Designing a nanobody against a Paramecium SCP2 domain

The target is an SCP2 domain-containing protein from Paramecium, possibly just one domain of it. The site considered here brings together its N-terminal helical region and C-terminal tail, with neighboring helix and strand residues at the edges.

Target sequence: MHSDPIFVFMASKGLSDKLRKKVKGKICFKVIRGSEHKLWLIDIDSKKVIPDTSKDADTIFNIQDDDMVCFSKGQTNLRTLFMRKKLVIEGDFANAIRFTSDLLPKMPLL

Starting nanobody: QVQLVETGGGLVQPGGSLRLSCTASGFTSNDNLMTWYRQAPGKQRELVAVINSRSGEPNYTDSVRGRFTISRDNTKNMVYLQMNSLKPEDTAVYYCNVYGSDSWGQGTQVTVSS

Structure prediction before any mutation:
Amino acid sequence: MHSDPIFVFMASKGLSDKLRKKVKGKICFKVIRGSEHKLWLIDIDSKKVIPDTSKDADTIFNIQDDDMVCFSKGQTNLRTLFMRKKLVIEGDFANAIRFTSDLLPKMPLL
Amino acid sequence: QVQLVETGGGLVQPGGSLRLSCTASGFTSNDNLMTWYRQAPGKQRELVAVINSRSGEPNYTDSVRGRFTISRDNTKNMVYLQMNSLKPEDTAVYYCNVYGSDSWGQGTQVTVSS
Repeated sequence: MHSDPIFVFMASKGLSDKLRKKVKGKICFKVIRGSEHKLWLIDIDSKKVIPDTSKDADTIFNIQDDDMVCFSKGQTNLRTLFMRKKLVIEGDFANAIRFTSDLLPKMPLL
Repeated sequence: QVQLVETGGGLVQPGGSLRLSCTASGFTSNDNLMTWYRQAPGKQRELVAVINSRSGEPNYTDSVRGRFTISRDNTKNMVYLQMNSLKPEDTAVYYCNVYGSDSWGQGTQVTVSS
């Protein structure tokens, strides 16, 4: 997935204080590209990013790989993607408002 | 258009080492993330390692952490992947790329076989 570096950086650096203060519980990103998908579980309480599981997720964001990259760059947000029917949310919808792009690692532009 | 050339693959015994090289050009920013991916037969291409071109900060997936080292030569615009303690499951075609690019090189085959 083109978005994989975002989650690898989060996993290695640990979760920021801003993220832990604004978002609660377990957030899964299900990143989709064609017929493929990749799961990334962000566990706020344990301060970990776990690949390939959605276990006990409070929210699952079903998001296209390209949209995830755009989100990481601040070019869109999860609320906008949801309203345009490009994001499918399972579970707690409020997390789409709380999880703003500034909570992700800064990714260099190409 | 980004252009990518991977070299340095080969056949090696388990526990052995290889160093892969990547030349990347055709991008418009001096601040990039350089990436290594691999694709084993019948599997999806997976991320292996990343390095920030400006800061030199590396990152790795858990399957290679502690065994592989990504680095960059600022003077030659080269990116390297030093692979130590190689295992049969590391057998794949290895690709370098730049974050956000849809362009891919031919890759370089790494085969780890007893």

All structures and changes in binding described here are computed, not measured. Numbering runs sequentially along each chain, without an antibody scheme. Substitutions are always in the nanobody, and each candidate is compared with the current lead, the best design so far. The starting nanobody, the first lead, cannot be placed on the target with confidence.

1. Should Y99→P be a priority when choosing binders to make? No, predicted binding falls. Proline replaces an aromatic side chain in CDR3 and restricts the backbone, which may not suit this loop. Neither version has a reliable pose, so contacts cannot explain the result.

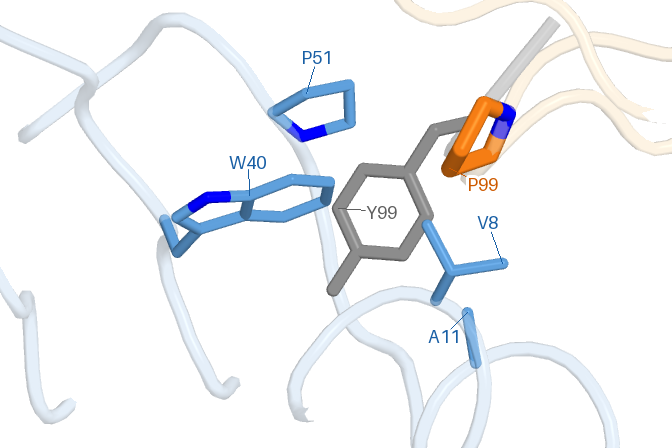
Y99→P near target V8, A11, W40 and P51, with the old binder overlaid on the new pose, the old side chain gray, the new one orange and target residues blue. Dashes in these pictures mark polar contacts in a single prediction; a bond that most other predictions lack is treated as absent in the text.

2. Does E57→I + Y99→F do anything to binding? Yes, it is predicted to weaken it. The pair removes a negative charge from CDR2 and a hydroxyl from CDR3. The nanobody becomes more hydrophobic but still finds no dependable placement, and neither substitution can be singled out.

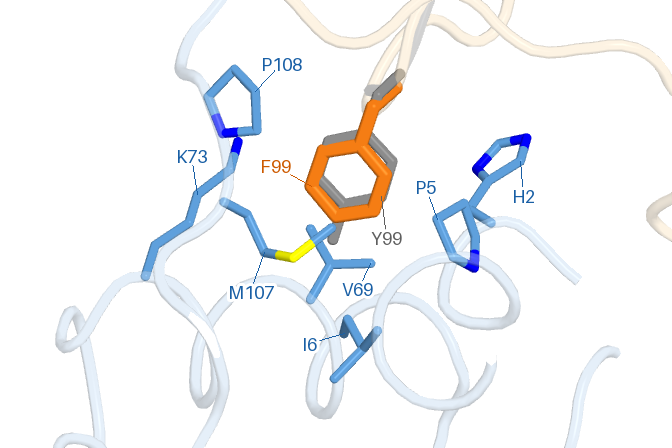
Y99→F with target P5, I6, V69 and M107.

3. Consider N32→F + D102→S. Does it raise, lower or preserve binding? It roughly preserves it in the prediction. CDR1 gains an aromatic ring and CDR3 loses an acidic group, while the pose stays uncertain. Both substitutions could be neutral, or their effects could cancel. The starting design remains the current lead.

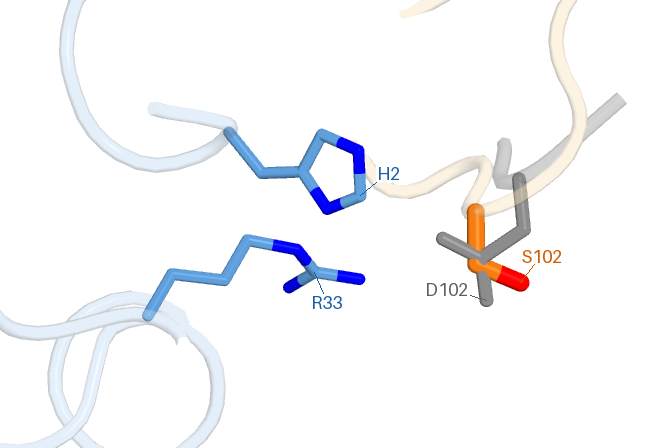
D102→S with target H2 and R33.

4. What would you expect T35→A + V50→L to do to binding strength? It probably weakens it, according to the prediction. A side chain at the end of CDR1 shrinks while one at the start of CDR2 grows. With no trustworthy pose before or after, the cause is unclear.

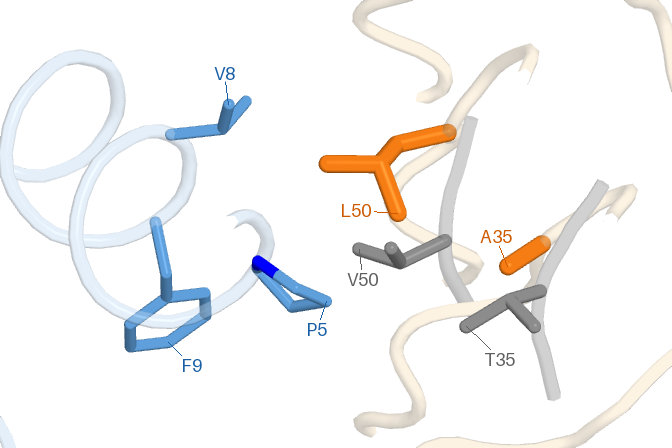
V50→L and T35→A with target P5, V8 and F9.

5. Is binding lost with N32→G + Y99→F? Yes, predicted binding declines. Glycine removes a side chain from CDR1 and may loosen that loop, while phenylalanine removes the CDR3 hydroxyl. The placement is again too uncertain to tie the decline to any contact.

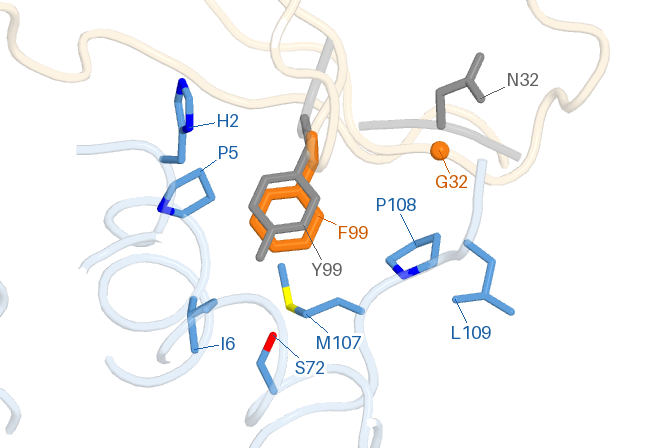
Y99→F and N32→G with target P5, I6, S72, M107 and P108.

6. Is D102→S alone a good or bad idea for binding? A good one: predicted affinity rises, and this candidate becomes the current lead. A confident pose emerges, although S102 in CDR3 only grazes target H2. So light a contact hardly explains the gain, and removing the charge may matter more. The result also suggests that N32→F offset this benefit in candidate 3.

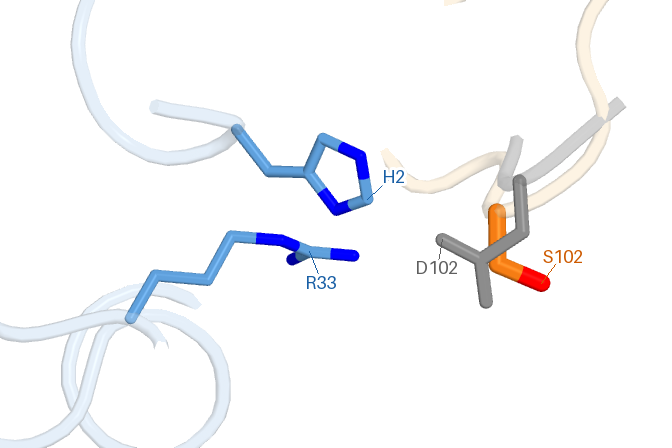
D102→S with target H2 and R33.

7. Does D31→R + N52→L deserve priority? No, computed binding falls. In the current lead, D31 in CDR1 rests against target P108, and N52 in CDR2 brushes the same proline. With the charge reversed at one position and an amide made hydrophobic at the other, the pose becomes unreliable. Arginine may fit poorly beside the target's tail, but it is not tested alone.

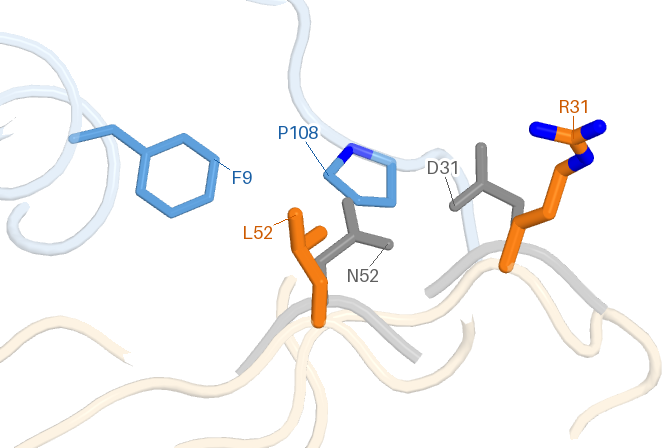
D31→R and N52→L with target F9 and P108.

8. Does Y99→F by itself affect binding? Yes, it weakens predicted binding greatly. Y99 lies against target P5, I6, V69 and M107 and forms a hydrogen bond with target S72. Phenylalanine keeps the ring but lacks the hydroxyl, and the confident pose disappears. The hydroxyl therefore seems important, perhaps because it helps orient the ring on this largely nonpolar patch.

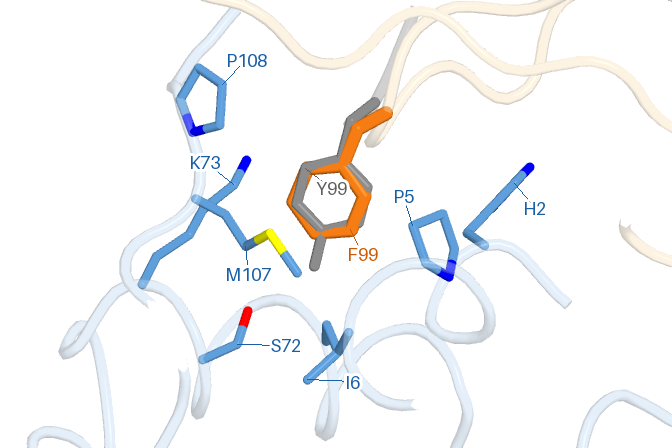
Y99→F with target P5, I6, S72 and M107.

9. Take S29→F + V50→L. Is binding raised, lowered or preserved? It is sharply lowered in the model. S29 in CDR1 lightly touches target L109 and L110, while V50 sits against target P5 and F9. Larger hydrophobic side chains might seem suited to both places, yet the candidate has no reliable pose. Crowding is possible, though either substitution could be responsible.

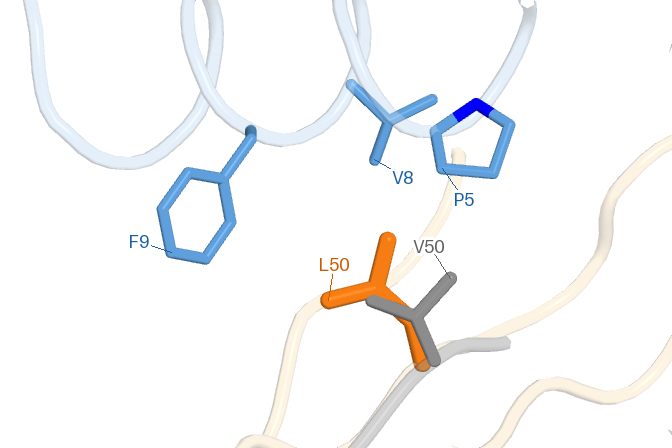
V50→L with target P5, V8 and F9.

10. What should we expect from N52→L + E57→S? Probably little, as predicted binding is about the same. L52 packs against target F9 and P108, where asparagine only brushed P108. Meanwhile, S57 gives up the salt bridge that E57 made with target K13, and nanobody D31 loses its packing on target P108. Gains and losses may balance, and the current lead stays.

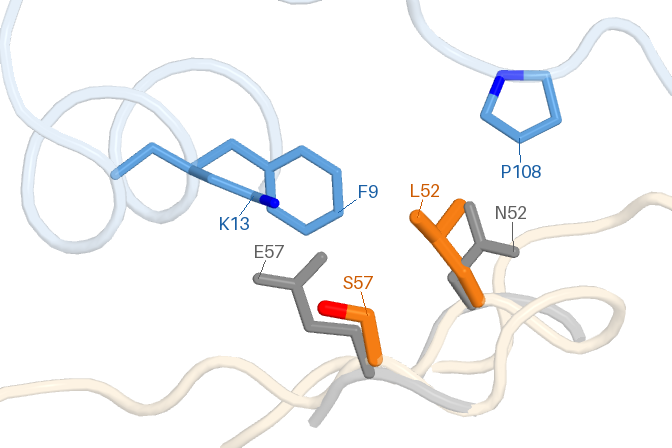
N52→L and E57→S with target F9, K13 and P108.

11. Does V50→L + N59→G cost any binding? No, predicted binding improves greatly, and both substitutions enter the current lead. L50 keeps valine's contacts with target P5 and F9 and also reaches V8. N59 in CDR2 had packed against target V8 and hydrogen-bonded to S12, whereas glycine only skims them. Framework D62 now meets target P51, while E57 loses its salt bridge to target K13 and Y99 loses its contacts with target I6 and S72. Since V50→L appears in weaker candidates 4 and 9, context seems to matter: glycine may make room for leucine along the helix.

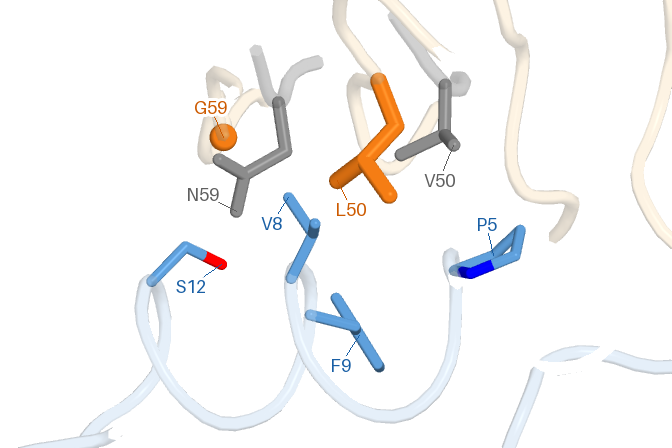
V50→L and N59→G with target P5, V8, F9 and S12.

12. How about S55→D + E57→S: good or bad for binding? Good, since predicted affinity rises, making this the current lead. S55 in CDR2 had no stable contact, but D55 forms a salt bridge with target K13. E57 had packed against target S12 and K13 and hydrogen-bonded to the K13 backbone, while S57 touches both only lightly. Nanobody P58 gains a backbone hydrogen bond to target S12, and framework Q44 leaves target E36. The negative charge may be better placed at 55, although the pair shares the credit.

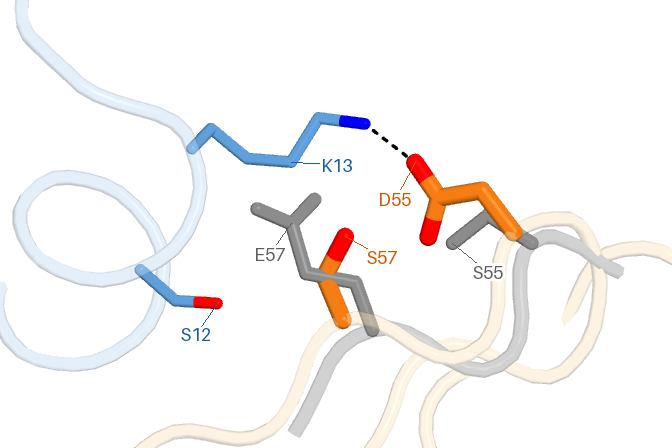
E57→S and S55→D with target S12 and K13.

13. Should N52→L + P58→T move up the list of binders to make? No, predicted binding drops. L52 adds target P108 to asparagine's contact with F9, and T58 keeps the backbone hydrogen bond to target S12. Nanobody L33 loses target F9, but Y99 regains its bond to target S72, and Q44 and S101 meet target E36 and L110, respectively. These contacts do not readily explain the drop. Proline's rigidity may help shape CDR2.

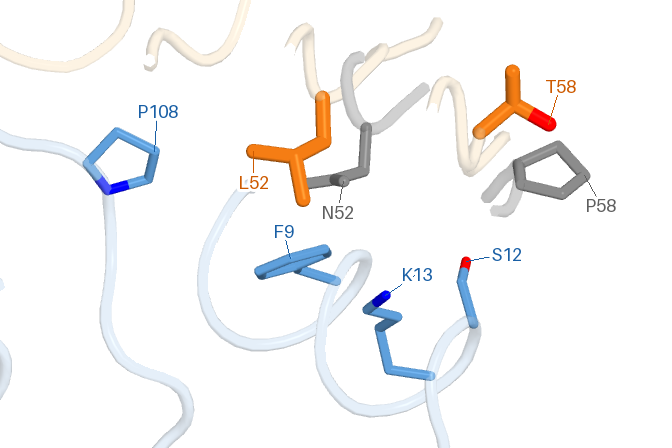
N52→L and P58→T with target F9, S12, K13 and P108.

14. Does V98→L + Y99→M make any difference to binding? Yes, it is predicted to weaken it severely. In the current lead, these CDR3 neighbors cover both ends of the target chain, V98 against L110 and Y99 against P5 and M107. The replacements are hydrophobic, yet the pose is no longer dependable. Shape probably matters, since flexible methionine cannot reproduce a flat ring and leucine needs more room than valine.

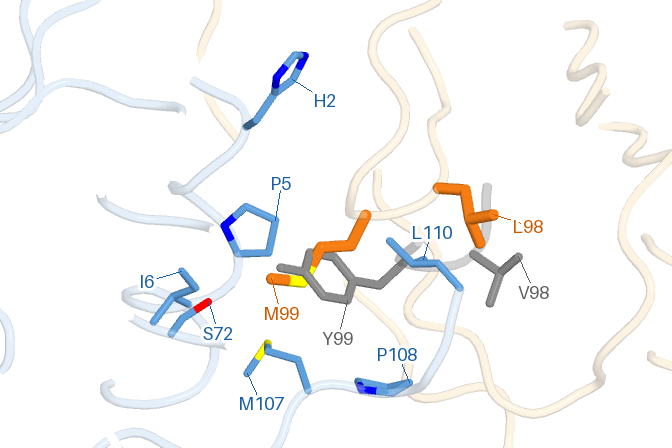
Y99→M and V98→L with target P5, M107, P108 and L110.

15. Consider N52→L + Y99→F. Does binding rise, fall or hold? It falls in the prediction. L52 again reaches target P108 as well as F9, and F99 adds target I6 and V69 to P5 and M107. Nanobody T35 and Q44 also gain contacts, with target P5 and E36 respectively, but P58 loses its backbone bond to target S12. Y99 has no hydrogen bond to target S72 in the current lead, so that bond cannot account for this decline.

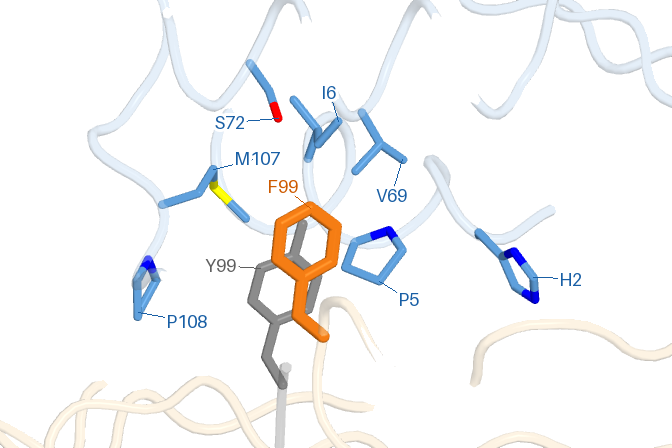
Y99→F with target P5, I6, V69 and M107.

16. What is P58→T + Y99→F likely to do to binding? The prediction is that it weakens it. T58 merely brushes target S12, without proline's backbone hydrogen bond, while F99 adds target I6 to its packing. Nanobody Y37 gains a hydrogen bond to the backbone of target M1, and T35 and Q44 again reach target P5 and E36. These additions may not make up for a looser hold on the helix.

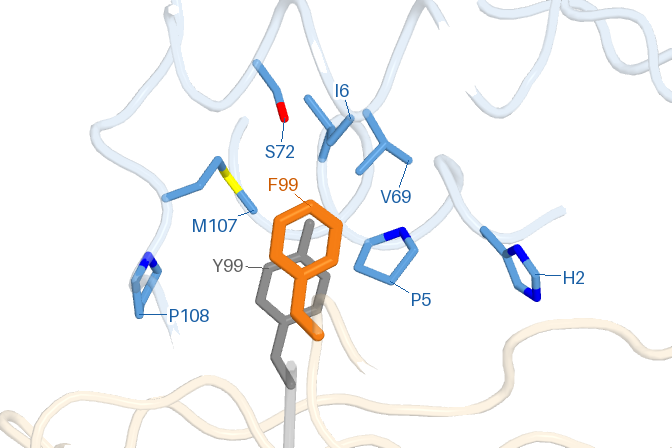
Y99→F with target P5, I6, S72 and M107.

17. Is binding lost with F27→K + L50→V? Yes, predicted binding declines steeply. F27 in CDR1 lies against target L110, whereas charged lysine finds no lasting contact. Nanobody V2 and V98 lose L110 too. Returning to valine at 50 gives up target V8, and P58 loses its bond to target S12. New packing by nanobody L33 and T35 on target P5, and S57 on target F9, apparently cannot compensate for disturbing both tail and helix.

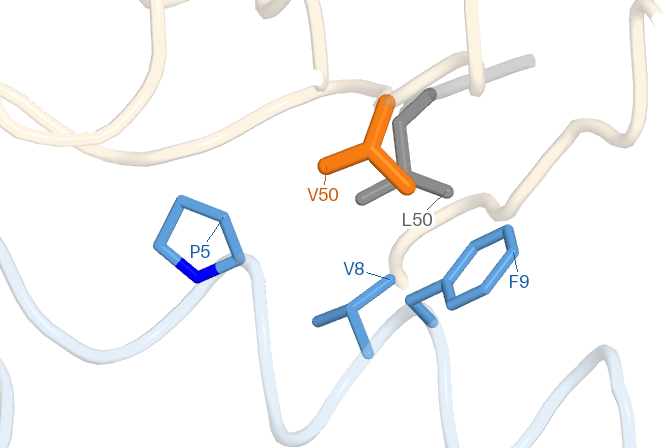
L50→V with target P5, V8 and F9.

18. Is T28→P + Y99→F a good or bad move for binding? A bad one, with a large drop in predicted affinity. T28 in CDR1 had no steady contact, while P28 packs against target L110 and framework V2 loses that contact. F99 again adds target I6 and V69, T35 meets target P5, and S57 hydrogen-bonds to target K13. The contacts do not explain so large a loss, though proline may distort CDR1 and every candidate with F99 has fared worse than its lead.

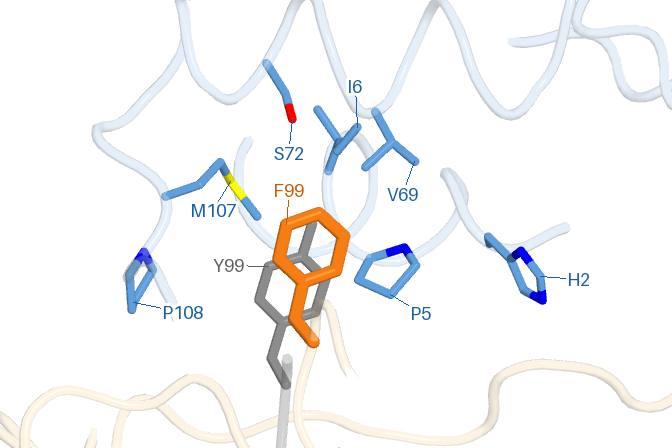
Y99→F with target P5, I6, V69 and M107.

The best design overall is candidate 12, carrying V50→L + S55→D + E57→S + N59→G + D102→S. It has a confidently modelled interface and is predicted to bind far better than the start.

Final nanobody: QVQLVETGGGLVQPGGSLRLSCTASGFTSNDNLMTWYRQAPGKQRELVALINSRDGSPGYTDSVRGRFTISRDNTKNMVYLQMNSLKPEDTAVYYCNVYGSSSWGQGTQVTVSS

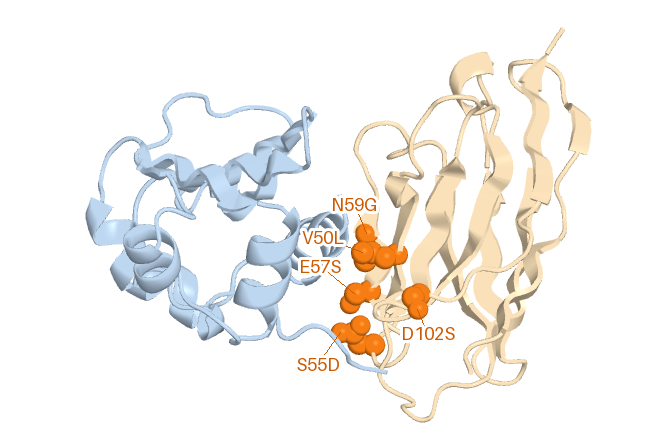
The whole final complex, with the target pale blue, the nanobody pale orange and side chains that differ from the start as orange spheres.

The predictions favor a binder that covers the target's N-terminal helix and C-terminal tail together. On the helix, they favor aliphatic side chains against target P5, V8 and F9, supplied by nanobody L33, L47 and L50, with glycine at 59 accompanying L50. Nanobody N52 also rests on target F9. At the helix's polar end, they favor acidic D55 opposite target K13, a small serine at 57, and proline at 58 with its backbone bonded to target S12.

At the tail, the favored arrangement gathers nonpolar V2, F27 and V98 around target L110 and sets D31 and L33 against target P108. Tyrosine at 99 spans target P5 and M107, and serine is preferred to aspartate at 102.

Above all, the predictions argue against replacing Y99, even with phenylalanine. Lysine at 27, proline at 28, phenylalanine at 29, arginine at 31, threonine at 58 and leucine at 98 appear only in weaker pairs, so they warrant caution without individual blame. Leucine at 52 never features in an improvement despite its wider packing, a reminder that extra contacts alone do not ensure better predicted binding.